# Fitting a helical minibinder to a Rieske domain

How do you cover a patch of aromatic and aliphatic side chains when it is bordered by positive charges? A binder has to bury the nonpolar surface while leaving the lysines and arginines either paired or in water. That is the problem on this target, a Rieske domain-containing protein from Ktedonobacterales. All structures and binding changes here are computational predictions, not experimental observations.

Target sequence: MQYHVCHESDIPRGERRSYTVKNIPITLIHSEHGEFYAIYSICPHQRGPLGEGTLTGLTEANQPGDEFGYSRAGEIIRCPWHSFAFDVTTGSCLTAPDKYRVRTYQVKVDKQEVFLEI

Starting binder, 68 residues: RFIFYRRRVKSREEKAEFIDELIEFAQREGRDDLEALAEVMRDFFEMGLLDDEMFQFHMDLIERALNQ

The binder docks mainly through helices 2 and 3 and the loop between them. They lie across the target's strand residues I24, P25 and Y40 and its loop residues I42, P44 and Y100, with R47, R101 and R103 alongside. Every substitution is in the binder, and each mutant is compared with the parent, meaning the best design so far.

## Mutant 1

With E53->D/F57->L/H58->Y, the binder is predicted to hold the target much less firmly. All three sit on helix 3. F57 rests against the target's I42 and R47, whereas L57 finds no steady partner here. Y58 keeps the hydrogen bond to target Y40 but not the histidine's packing, and position 53 only grazes target R47 either way.

Binder M54, L61 and A65 also lose contacts, suggesting that the helix sits less well along its length. No single substitution can be blamed.

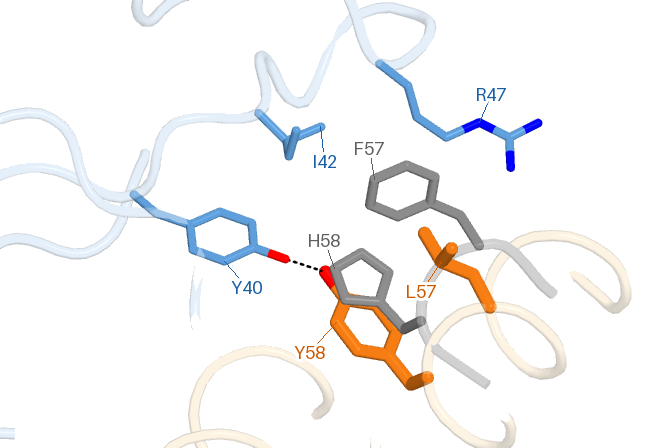
F57->L and H58->Y near target Y40, I42 and R47, with old side chains gray, new ones orange and target residues blue. Dashes in these pictures mark polar contacts in a single prediction; the text follows the consensus of the predictions, so the two can differ.

## Mutant 2

Introducing D43->W/M47->Q/F57->T lowers the predicted affinity. On helix 2, D43 forms salt bridges with the target's R101 and R103, which tryptophan trades for packing on R101 through R103. Q47 hydrogen-bonds to R101 but gives up methionine's contact with target P44 and Y100. T57 hydrogen-bonds to target R47 but leaves I42.

The salt bridges from binder E39 and E46 go too. The new interactions apparently cannot repay the combined loss of nonpolar cover and charge pairing.

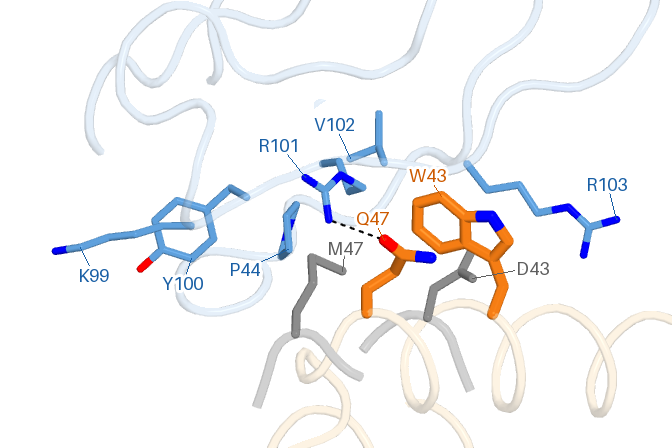
D43->W and M47->Q beside target P44, Y100, R101 and R103.

## Mutant 3

Predicted affinity following E46->K is about the same as the parent's. The helix 2 glutamate pairs with target R101, while the lysine has no lasting contact, and binder D43 loses its bridge to R101 as well. Pairing this arginine seems to be worth little, perhaps because water serves it nearly as well.

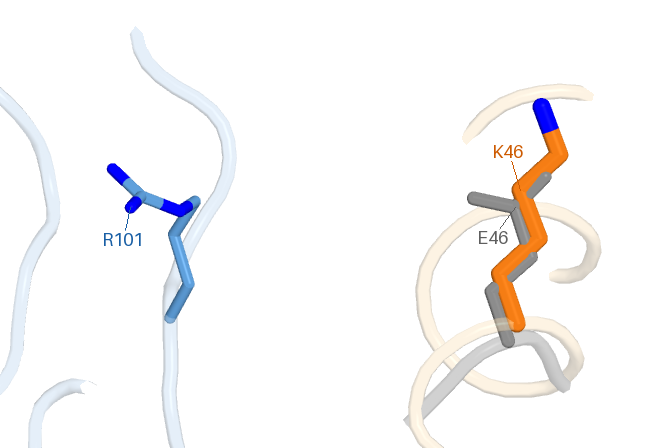
E46->K next to target R101.

## Mutant 4

The D43->M/F44->S/M54->F variant is expected to bind far worse. F44, on helix 2, covers the target's Y40 and P44, and the small, polar serine engages neither. M43 replaces salt bridges with packing on R101 through R103. On helix 3, F54 keeps target R47 but shifts from P44 to I42.

Binder M47 also slips off P44. Uncovering that proline is a plausible cause, though the substitutions are not separated.

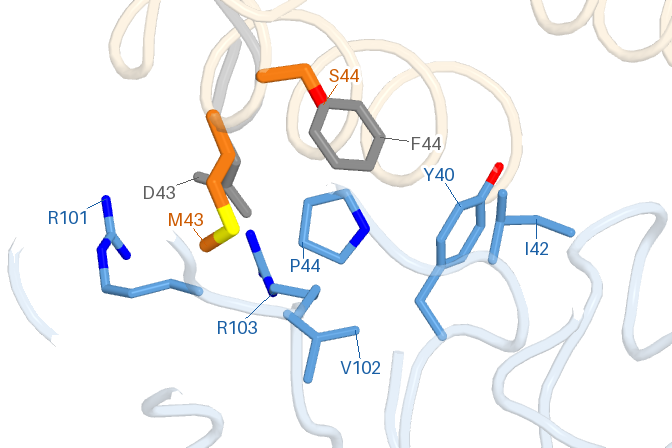
D43->M and F44->S facing target Y40, P44, R101 and R103.

## Mutant 5

Within the binder, S11->T/F57->L/Q68->T increases the computed affinity, and this becomes the parent. Loop position 11 is off the interface, and the terminal T68 hydrogen-bonds to target N23 just as the glutamine does. The contacts do not explain the gain.

This time L57 packs on the target's I42 and R47, so that spot does not require an aromatic ring, and the leucine alone is unlikely to account for mutant 1.

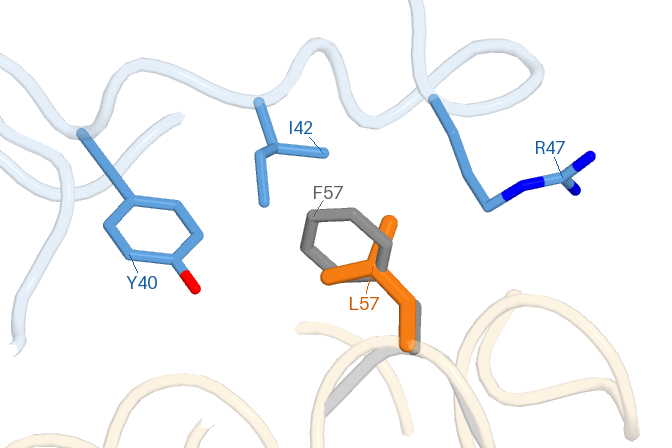
F57->L near target Y40, I42 and R47.

## Mutant 6

Assuming the binder acquires V40->I/F44->Y/L61->F, the modelled complex is about as stable as before. Each larger side chain keeps its target partners: I40 on Y40, Y44 on Y40 and P44, and F61 on P25. The tyrosine hydroxyl adds a hydrogen bond to the backbone of target I42, while binder A36, E46 and T68 lose contacts.

There seems to be room for this extra bulk, but no net reward, so the parent stays.

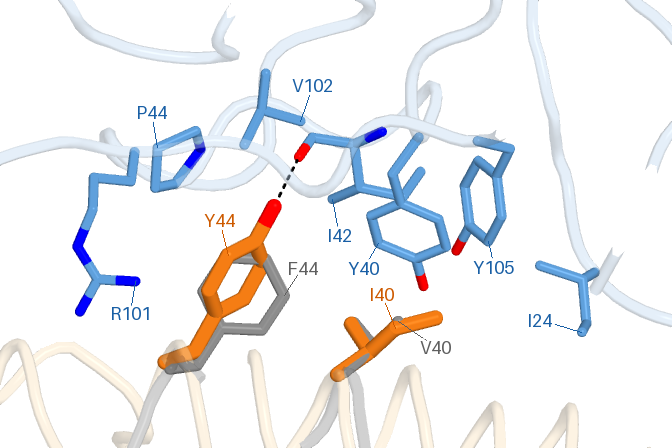
F44->Y and V40->I near target Y40, I42 and P44.

## Mutant 7

With L49->V, the binder is predicted to grip the target more firmly, and the substitution is carried forward. Position 49 lies in the loop between helices 2 and 3, and both side chains pack on the target's P44 and Y100.

The shorter, beta-branched valine may fit those rings more neatly or steady the loop. That is inference, since the only change in contacts is binder A36 leaving target I24.

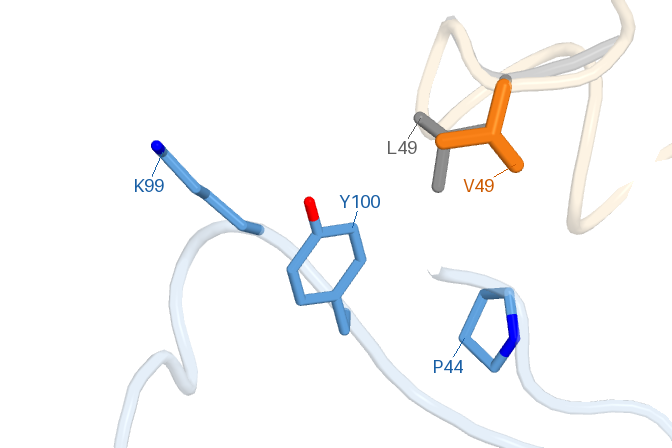
L49->V beside target P44, K99 and Y100.

## Mutant 8

Introducing Y5->M/I62->V/T68->Q leaves the predicted affinity roughly where it is, and the parent is kept. Neither loop position 5 nor position 62 on helix 3 engages the target, before or after. Q68 takes over the threonine's hydrogen bond to target N23, so the interface is essentially unchanged.

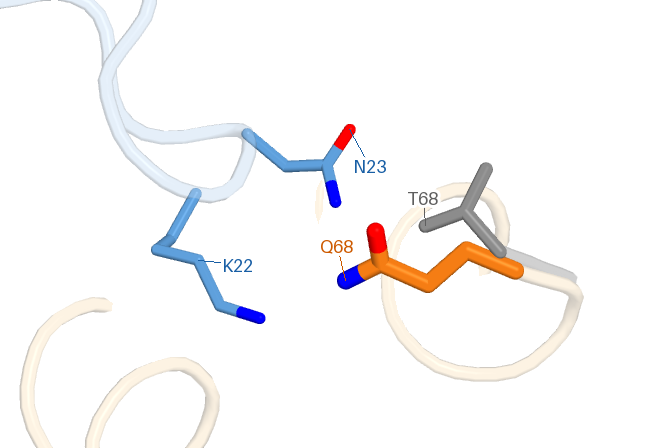
T68->Q near target K22 and N23.

## Mutant 9

Following M47->D/E53->Q/H58->F, computed affinity falls far below the parent's. In this parent, M47 reaches across the target's P44, K99, Y100 and R101. Aspartate keeps only R101, forming a salt bridge as binder E46 loses its own. Q53 reduces a salt bridge with target R47 to a hydrogen bond, and F58 packs on target Y40 but cannot hydrogen-bond to it.

Any of these could contribute. Still, a short carboxylate looks like a poor way to cover proline and tyrosine rings, even with an arginine nearby.

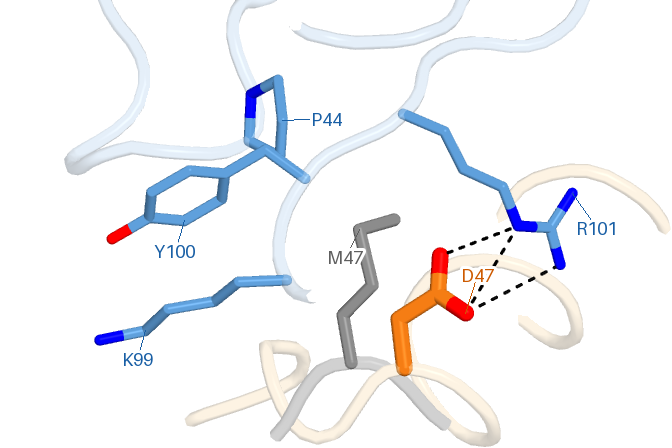
M47->D facing target P44, K99, Y100 and R101.

## Mutant 10

The Q27->R variant is expected to bind about as well as the parent and is not adopted. Position 27 is on helix 1, where neither side chain engages the target, so the added positive charge probably goes unnoticed at the interface.

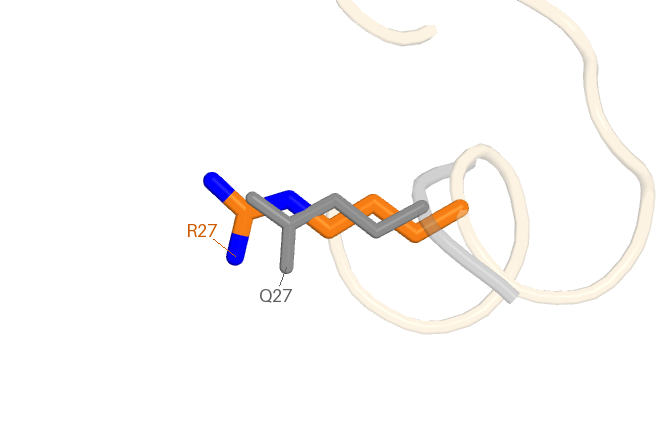
Q27->R, with no target residue close enough to draw.

## Mutant 11

On its own, T68->Q barely alters the binder's predicted affinity. Either polar side chain hydrogen-bonds to target N23, and new contact between binder D32 and target Y3 brings no evident benefit. T68 stays, although this result suggests it is not the source of the gain in mutant 5.

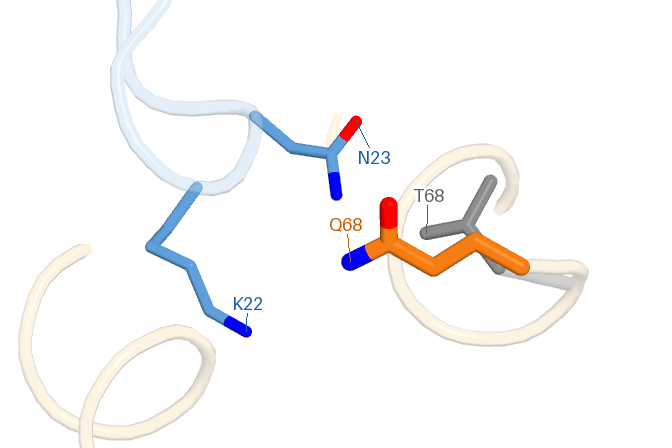
T68->Q beside target K22 and N23.

## Mutant 12

If the binder acquires V9->P, the complex is predicted to be about as stable as the parent's. Neither residue has a steady target contact. Proline restricts the backbone, which this loop apparently tolerates without gaining anything.

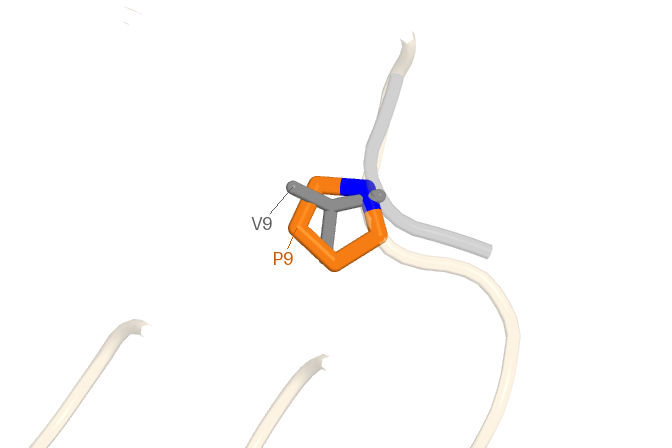
V9->P, with no target residue within drawing range.

## Mutant 13

With Y5->M alone, the modelled binder holds the target about as firmly. The position stays off the interface, consistent with mutant 8. Binder A36 regains its contact with target I24, which seems to matter little, and the parent is unchanged.

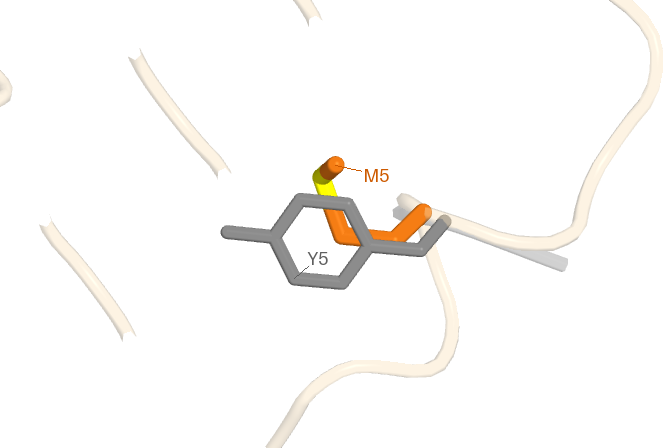
Y5->M, with no target residue near enough to show.

## Mutant 14

Introducing M47->V sharply lowers the predicted affinity. The long, flexible methionine spans the target's P44, K99, Y100 and R101, while valine only brushes K99. Binder D43 and E46 also lose their salt bridges to R101, but mutant 3 loses those at little cost, which points to the missing packing.

This single substitution shows that being hydrophobic is not enough here. The side chain probably needs both reach and nonpolar character, which also fits the results with glutamine and aspartate. Valine's poor fit to helices may add to the cost.

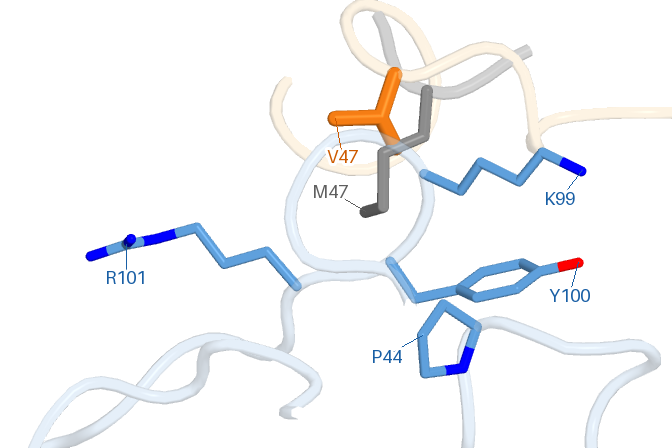
M47->V opposite target P44, K99, Y100 and R101.

## Mutant 15

Relative to the parent, predicted affinity following D32->A/V40->S/A65->V drops steeply. Position 32 barely reaches the target in either form, and V65, on helix 3, packs on target N23 as alanine does. On helix 2, S40 still touches target Y40 and adds a hydrogen bond to Y105, while binder L37, E39 and F44 gain packing.

These contacts do not explain the loss. Burying a hydroxyl against the aromatic ring may be costly, given that isoleucine is tolerated there, but the other substitutions cannot be ruled out.

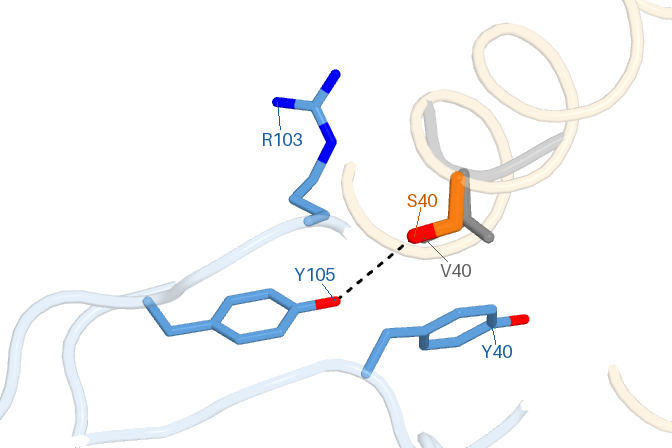
V40->S near target Y40, R103 and Y105.

## Mutant 16

The Q56->E variant is predicted to bind about equally well, so the parent stands. Although it is on helix 3, position 56 has no steady target contact as either amide or acid. Negative charge without a partner seems to gain nothing, even at this basic site.

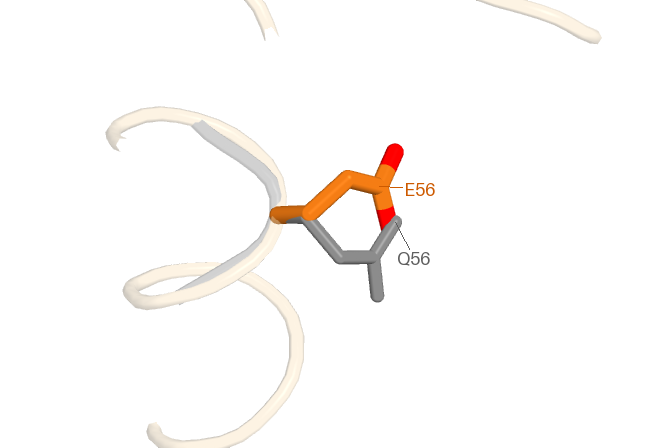
Q56->E, with no target residue close enough to appear.

## Mutant 17

Within the binder, E39->W makes little difference to computed affinity and is not kept. The helix 2 glutamate forms a salt bridge with target R103, which tryptophan only skims. This ion pair looks dispensable, perhaps because binder D43 still pairs with the same arginine.

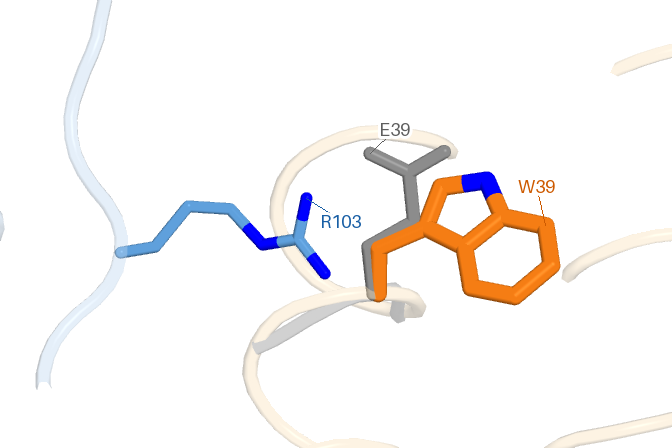
E39->W next to target R103.

## What this target wants

The best design overall is mutant 7, which carries S11->T/L49->V/F57->L/Q68->T. It is predicted to bind better than the starting binder, with a confidently modelled interface.

Final sequence: RFIFYRRRVKTREEKAEFIDELIEFAQREGRDDLEALAEVMRDFFEMGVLDDEMFQLHMDLIERALNT

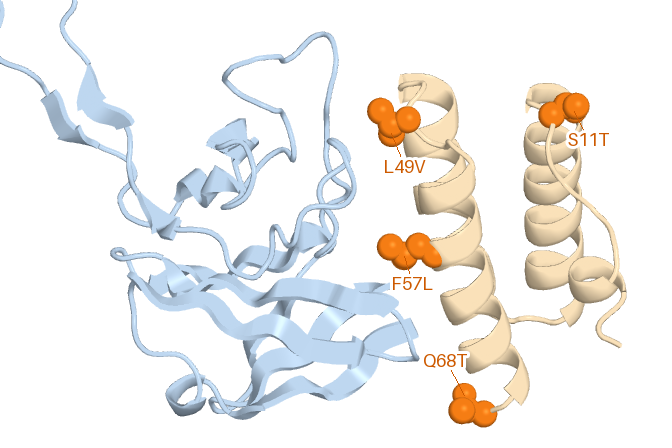
The final complex, with the target pale blue, the binder pale orange and side chains that differ from the start as orange spheres.

The predictions favor close nonpolar cover of the target's Y40, P44 and Y100. The clearest preferences, each from a single substitution, are a long methionine at binder position 47 and a compact valine at 49. Evidence from combined substitutions supports valine or isoleucine at 40, an aromatic ring at 44, methionine at 54, leucine at 57 and a hydrophobe at 61. Histidine at 58 both packs on and hydrogen-bonds to target Y40, and is the safest choice there.

Around that center, the predictions are more permissive. Threonine or glutamine at 68 can serve target N23, and the acids at 39 and 46 are individually replaceable. D43 is worth keeping, though it is never changed alone. Avoid shortening position 47 or trading central packing for small polar side chains, since the hydrogen bonds and salt bridges gained in those designs do not restore the predicted affinity.